The target was serralysin C, or possibly one domain of it: MSSIESLPTGGTWTHPENSPPTLRGTDQRERLEAKRGEPSVLIGGGGADQLVGRQGENIFKYEKSTDSLSDDPDTLLNFNPKEDEIDVSGVLKDNNISAINIQSGPPVEVGDVQLTHEFGVSTLNIKVNPEGPNFSVRVDGVHLLPQHINFFHSD

The starting nanobody, numbered sequentially along the chain like the target, was: QVQLQESGGGLVQAGGSLRLSCAASGTIGEIVRMGWYRQAPGKEREFVAAINLDDDTNYADSVKGRFTISRDNAKNTVYLQMNSLKPEDTAVYYCAVNILSLYGNDLHPYWGQGTQVTVSS

The two are predicted to dock like this:
């Protein structure tokens, strides 16, 4: 008997004093689910993760380009474009990228960003290295626009 | 081979009601979102309503309070109850089902062929 199984639900909650509750995964493929009714930060870590938003402001945060690669990307579920954001500032910082070029075509040079949308599924692609796979995230249920993405965090 | 069977469209007078159904079969993954889009002649396809994994619902502003989306997970079926219909609701309504395959981590949207809804004044 063959069946398709969901990824194991995982991650460890922390509650930083000046930040929303934060759910952090491991380097394994995991499903991370936000809390209902309050803000959450989700950090999947390595492995192709399923990050599930909930009611409340959700930040889907990426620290390294290897956390979500184009040949095996994370999938974001229940993204709310009015409240949620994707934070890739850590990815750009980790790769010493100080400027980006948002374009319609596939990324060619380091710093190129492509957003595509096909019938309720969006893909974010960022070329972060001259060779190898891009940083990439798939987003269900939204037409993803640059305003939904935090590229540079200037505290 | 995912197949979507839409039903429930038709002609109705303004102020009336219709209920659309969309049954998914042949699925090979987790249905993570089911929803409805519509397209009036000469216009772009627009979002109407969706229901996600946790039964959270989203509606276009133009239909809030009049349309209700629901689903029956045992039948892989999504419903759109359309009340207080207006001529501007006239469109082809498309079912959309997003399926996530665990193996390969593929997220694919699937679309129905569409069902016509016509609201006469």
């Amino acid at each position: 008997m063959s069946s398709i199984e969901s990824l194991p639900t995982g991650g460890t909650w922390t509650h930083p004093e000046n930040s929303p509750p934060t759910l952090r995964g491991t380097d394994q493929r995991e499903r991370l689910e936000a809390k209902r009714g309050e803000p959450s930060v989700l950090i999947g870590g390595g492995g192709a993760d399923q990050l599930v938003g909930r009611q409340g402001e959700n930040i889907f945060k990426y620290e390294k380009s290897t956390d979500s690669l184009s040949d095996d990307p994370d999938t974001l579920l229940n993204f709310n474009p009015k409240e949620d954001e994707i934070d890739v500032s850590g990815v750009l910082k980790d790769n010493n990228i100080s400027a980006i070029n948002i374009q319609s075509g596939p990324p060619v040079e380091v710093g190129d960003v492509q957003l595509t949308h096909e019938f309720g599924v969006s893909t974010l692609n960022i070329k972060v290295n001259p060779e190898g796979p891009n940083f990439s995230v798939r987003v269900d249920g939204v037409h993803l626009l640059p305003q939904h993405i935090n590229f540079f965090h200037s505290d | 081979q995912v197949q979507l069977q839409e039903s429930g469209g038709g002609l109705v007078q303004a102020g009336g009601s219709l209920r659309l159904s969309c049954a998914a079969s042949g699925t090979i993954g987790e249905i993570v979102r089911m929803g409805w889009y519509r397209q009036a002649p000469g216009k772009e396809r627009e979002f109407v309503a969706a229901i996600n994994l946790d039964d959270d619902t989203n509606y276009a502003d133009s239909v809030k309070g009049r349309f209700t989306i629901s689903r029956d997970n045992a039948k892989n079926t999504v419903y759109l109850q359309m009340n207080s219909l207006k001529p501007e609701d006239t469109a082809v309504y498309y079912c959309a089902v997003n399926i996530l395959s665990l193996y390969g981590n593929d997220l694919h949207p699937y679309w129905g062929q569409g069902t016509q809804v016509t609201v006469s004044s």

All structures and binding effects described here were computed, not measured.

The first trial put threonine in place of Ile28 in CDR1 and arginine in place of Asn98 in CDR3. Ile28 had grazed target Ile4, and Asn98 had hydrogen-bonded to target Asp140. The pair gave a predicted gain and became the parent sequence. Thr28 made no lasting contact, while Arg98 hydrogen-bonded to the backbone of target Phe119 and lay against Val121. Binder Tyr37 also bonded to that backbone, and binder Arg33 formed a salt bridge with Asp140. Arginine's reach may have helped, although neither mutation was tested alone.

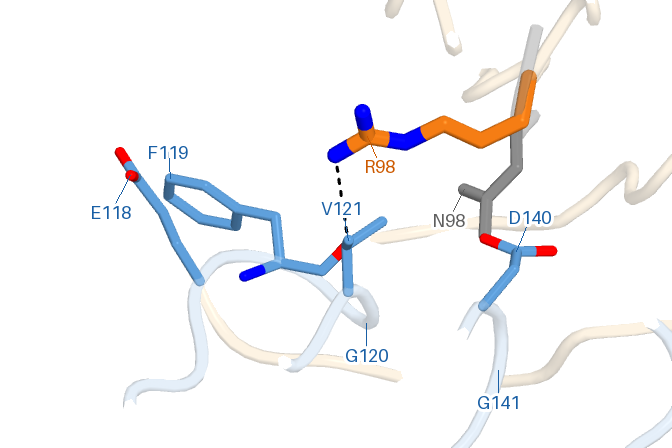
Arginine in place of Asn98 near target Phe119, Val121 and Asp140, with the old side chain gray, the new one orange and target residues blue. In every panel, a dashed line is a polar contact in that particular model; a bond that most other predictions lack is treated as absent in the text.

The second trial placed threonine at Arg33 in CDR1. Besides pairing with target Asp140, the arginine had rested on Gly120 and Gly141 and hydrogen-bonded to the Gly120 backbone. The calculation strongly disfavored the variant and found no reliable pose. A short, neutral side chain probably could not replace both the charge and the reach.

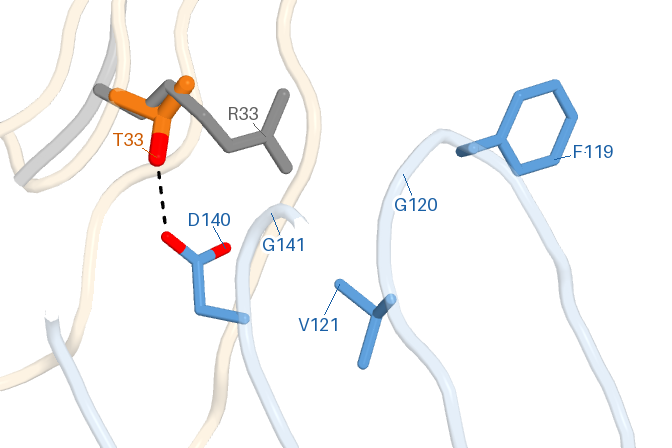
Threonine in place of Arg33, with target Gly120, Asp140 and Gly141.

Next came methionine in place of Leu53, a CDR2 residue that had brushed target Arg31, Leu77 and Asn78. This came out ahead in the prediction and joined the parent sequence. Met53 only skimmed Arg31 and Asn78, and binder Leu107 lost contact with target Thr75, so the contacts did not explain the gain.

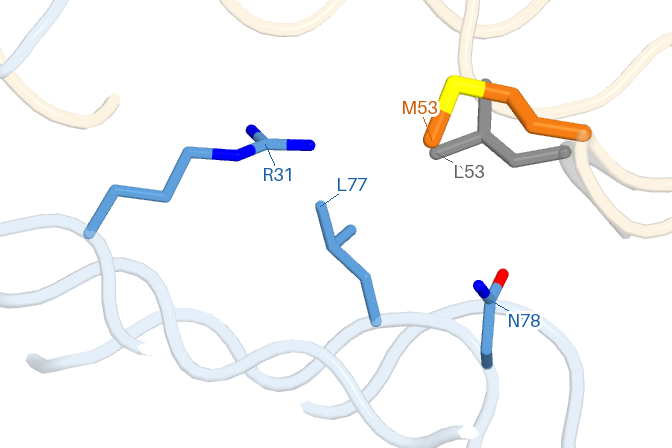
Methionine in place of Leu53, with target Arg31, Leu77 and Asn78.

The fourth trial combined proline in place of Glu30 with tryptophan in place of Arg33. These CDR1 residues had formed salt bridges with target Arg31 and Asp140, respectively. The modelled interaction got much weaker. Pro30 had no stable partner, Trp33 made just a hydrogen bond to Asp140, and binder Tyr37 and Arg98 both let go of the target's Phe119 backbone. Removing two charge pairs was a plausible cause.

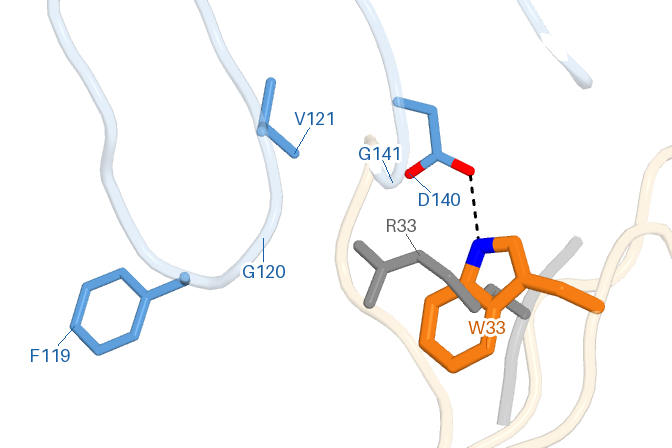
Tryptophan in place of Arg33, with target Phe119, Gly120 and Asp140.

The fifth trial introduced arginine in place of Tyr103, a CDR3 residue without persistent target contacts. It scored about level with the parent sequence and was not kept. The Arg103 backbone hydrogen-bonded to target Arg29, and binder Asn105 gained bonds to target Gln50 and Thr75, but these additions brought no net predicted benefit.

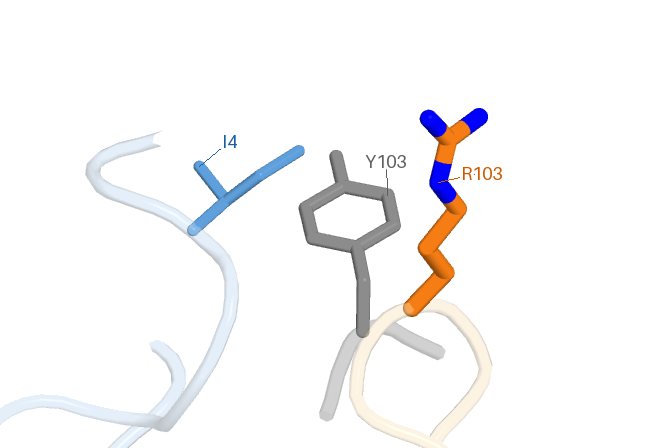
Arginine in place of Tyr103, with target Ile4.

In the sixth trial, tyrosine replaced Asp56 in CDR2 and arginine replaced Asn105 in CDR3. Asp56 had held no regular contact. Asn105 had touched target Ala48, bonded to the Pro73 backbone and used its own backbone to bond to Arg138. The result was a large predicted loss. Tyr56 settled against target Asn80 and Pro81, while Arg105 lost the asparagine's contacts and sat near target Arg29. Repulsion between those positive charges may have contributed.

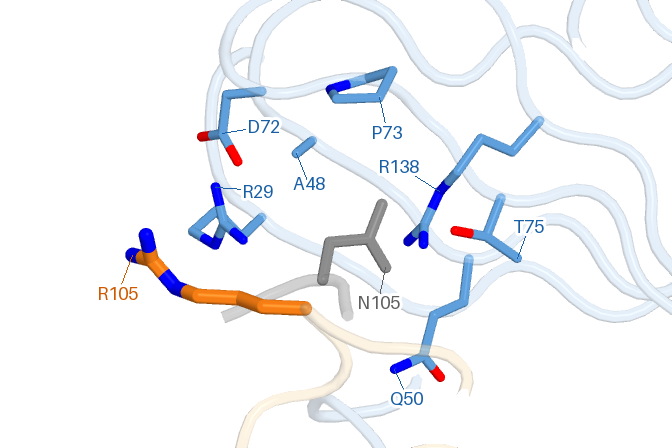
Arginine in place of Asn105, with target Arg29, Ala48, Pro73 and Arg138.

The seventh trial put tyrosine in place of Asn58, a CDR2 residue with no consistent hold on the target. It came out far behind in the prediction. Tyr58 found no partner either. Binder Arg98 gained a salt bridge to target Asp140, but binder Arg33 lost Gly120 and Tyr37 lost its bond to Phe119. The cost seemed indirect, and the local contacts did not reveal its origin.

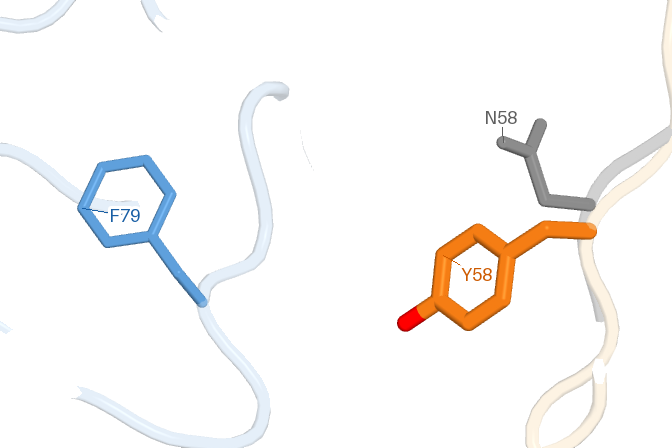
Tyrosine in place of Asn58, with target Phe79.

The eighth trial again used threonine in place of Arg33, now with Met53 present. The arginine had still engaged target Gly120, Asp140 and Gly141. Once more the variant scored far below the parent sequence. This time a pose emerged, with Thr33 hydrogen-bonded to Asp140 but without the salt bridge or glycine contacts. As with tryptophan, a neutral hydrogen bond appeared to be a poor substitute.

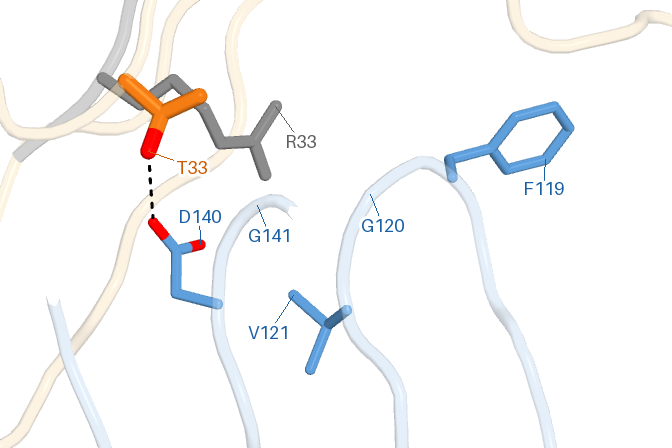
Threonine in place of Arg33, with target Phe119, Gly120, Asp140 and Gly141.

The ninth trial paired phenylalanine in place of Asp54 in CDR2 with threonine in place of Leu107 in CDR3. Asp54 had formed salt bridges with target Arg36 and Arg54 and a hydrogen bond with Asn78. Leu107 had nestled against target Val121, Arg138 and Asp140. The calculation heavily disfavored the pair, and no dependable pose remained. Either the lost negative charge or the reduced hydrophobic surface could have been responsible.

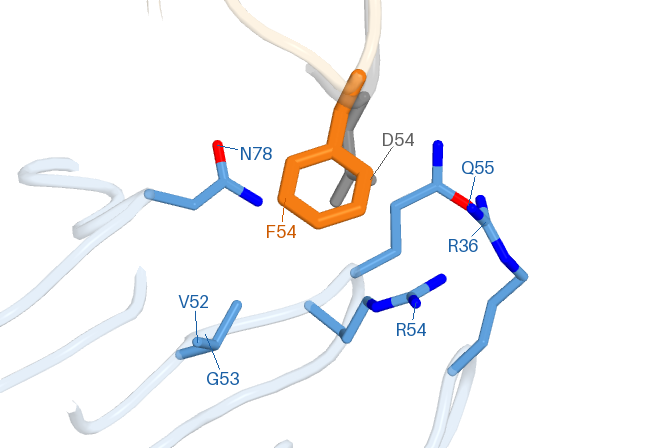
Phenylalanine in place of Asp54, with target Arg36, Arg54 and Asn78.

The tenth trial brought glycine in place of Asn52 in CDR2 and tryptophan in place of Arg98. Asn52 had hydrogen-bonded to target Asn78, and Arg98 had engaged Phe119 and Val121. A steep predicted loss followed, with the binder's placement uncertain. Glycine had no side chain for the bond, and a rigid indole may have fitted poorly where flexible arginine had lain.

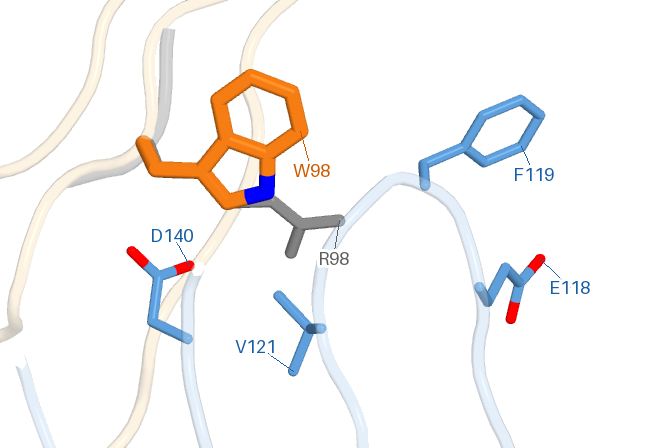
Tryptophan in place of Arg98, overlaid on the parent pose with target Phe119, Val121 and Asp140.

The eleventh trial set threonine in place of Ile99 and arginine in place of Asp106, both in CDR3. Ile99 had lacked a steady target partner, and Asp106 had lightly touched target Arg138. The modelled interaction became far weaker, without a credible pose. Reversing the charge beside Arg138 was one possible reason, and losing isoleucine's support of the loop was another.

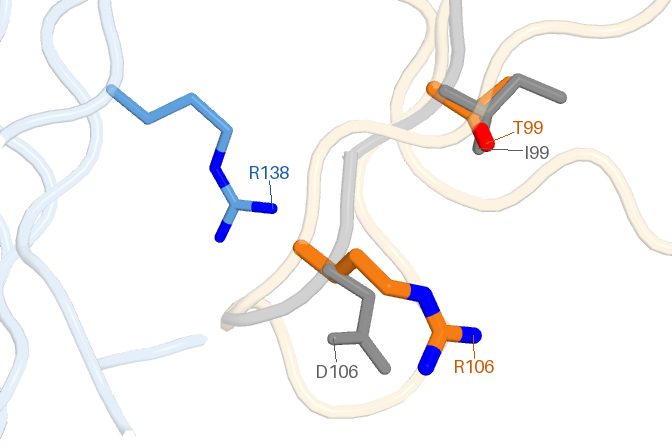
Arginine in place of Asp106 and threonine in place of Ile99, overlaid on the parent pose with target Arg138.

The twelfth trial used lysine in place of Arg33 and histidine in place of Asn105. Arg33 had spanned target Gly120, Asp140 and Gly141, while Asn105 had met Ala48, Pro73 and Arg138. The variant fell far behind in the prediction and could not be placed with confidence. Lysine preserved the charge but lacked arginine's flat, multiply bonding tip, and histidine added bulk. Either difference might have mattered.

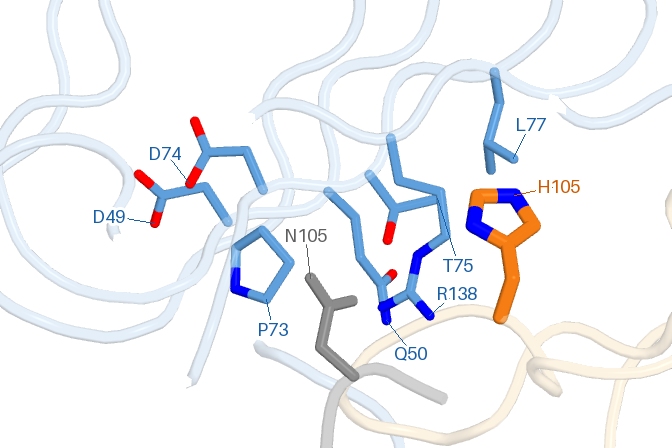
Histidine in place of Asn105, overlaid on the parent pose with target Pro73, Thr75 and Arg138.

The thirteenth trial combined arginine in place of Tyr103, which had remained unengaged, with threonine in place of Asn105, which had contacted target Ala48, Pro73 and Arg138. The calculation favored this pair, and it became the parent sequence. Thr105 retained those partners and added Asp49, Asp74 and Thr75. Arg103 lay against target Ile4 and Leu7 and bonded to the Glu5 backbone. The backbones of binder Ser101 and Gly104 bonded to target Gln50, and that of Leu102 to the Leu7 backbone. Since Arg103 alone had made little difference, compact, branched threonine probably helped seat the loop, perhaps together with the arginine.

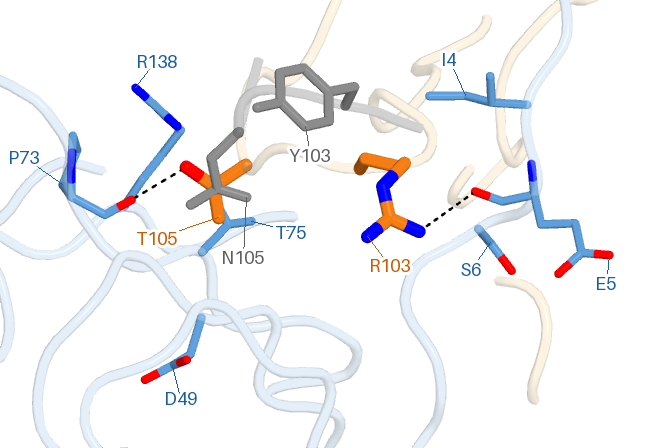
Threonine in place of Asn105 and arginine in place of Tyr103, with target Ile4, Glu5, Asp49, Pro73, Thr75 and Arg138.

The fourteenth trial put glycine in place of Arg103, which had contacted target Ile4, Glu5 and Leu7. The predicted interaction was essentially unchanged, and the parent sequence stayed. Gly103 only grazed target Leu7 and Arg29, and binder Ser101 lost its bond to Gln50. The arginine side chain thus seemed dispensable, pointing to Thr105 as the main source of the preceding gain.

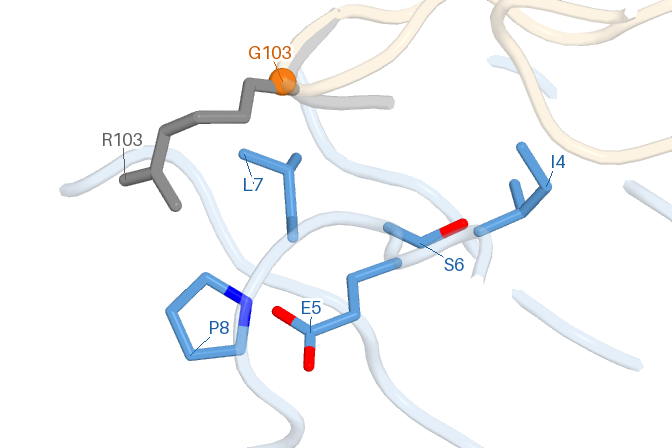
Glycine in place of Arg103, with target Ile4, Glu5 and Leu7.

The fifteenth trial placed isoleucine at Val32 in CDR1 and arginine at Leu107. Val32 had leaned on target Leu77, and Leu107 on Thr75, Val121, Arg138 and Asp140. The variant scored far below the parent sequence and yielded no trustworthy pose. A positive charge beside Arg138 may have been costly, although crowding by isoleucine could not be excluded.

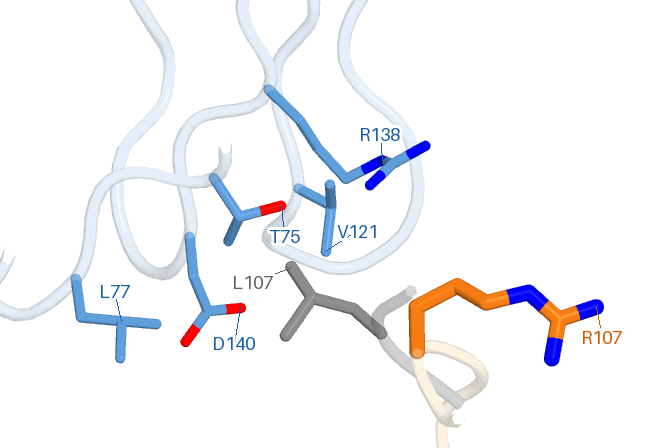
Arginine in place of Leu107, overlaid on the parent pose with target Thr75, Val121, Arg138 and Asp140.

The best design was that of the thirteenth trial, carrying Thr28, Met53, Arg98, Arg103 and Thr105. It came out far ahead of the start in the prediction, with a confidently modelled interface. Its sequence was: QVQLQESGGGLVQAGGSLRLSCAASGTTGEIVRMGWYRQAPGKEREFVAAINMDDDTNYADSVKGRFTISRDNAKNTVYLQMNSLKPEDTAVYYCAVRILSLRGTDLHPYWGQGTQVTVSS

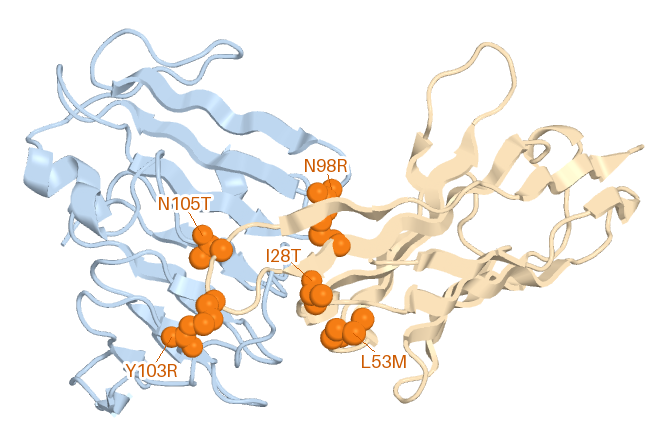
The final complex, with the target pale blue, the binder pale orange and side chains differing from the start as orange spheres.

Overall, the predictions favored matching the target's charges, most clearly with binder Arg33 against target Asp140 and the neighboring glycines. Favored designs also kept acidic Glu30, Asp54 and Asp106 opposite target Arg31, Arg36 with Arg54, and Arg138, respectively. Binder Arg98 reached the target's Phe119 backbone and Val121, and Asn52 hydrogen-bonded to target Asn78. Hydrophobic contact came from binder Val32 on target Leu77, Leu107 on Val121, and framework Tyr37 and Trp111 on Phe119. In CDR3, the predictions favored a small polar residue, threonine, at 105, with the preceding backbone bonded to target Gln50 and Leu7. Position 103 tolerated very different side chains, and methionine was preferred to leucine at 53 for unclear reasons.

The calculation disfavored replacing binder Arg33 and putting tyrosine at 58. It also disfavored variants that removed the binder's interface acids, placed arginine at 105, 106 or 107 near the target's arginines, or added rings at 98 or 105. Those latter mutations all came in pairs, so their individual costs remained uncertain.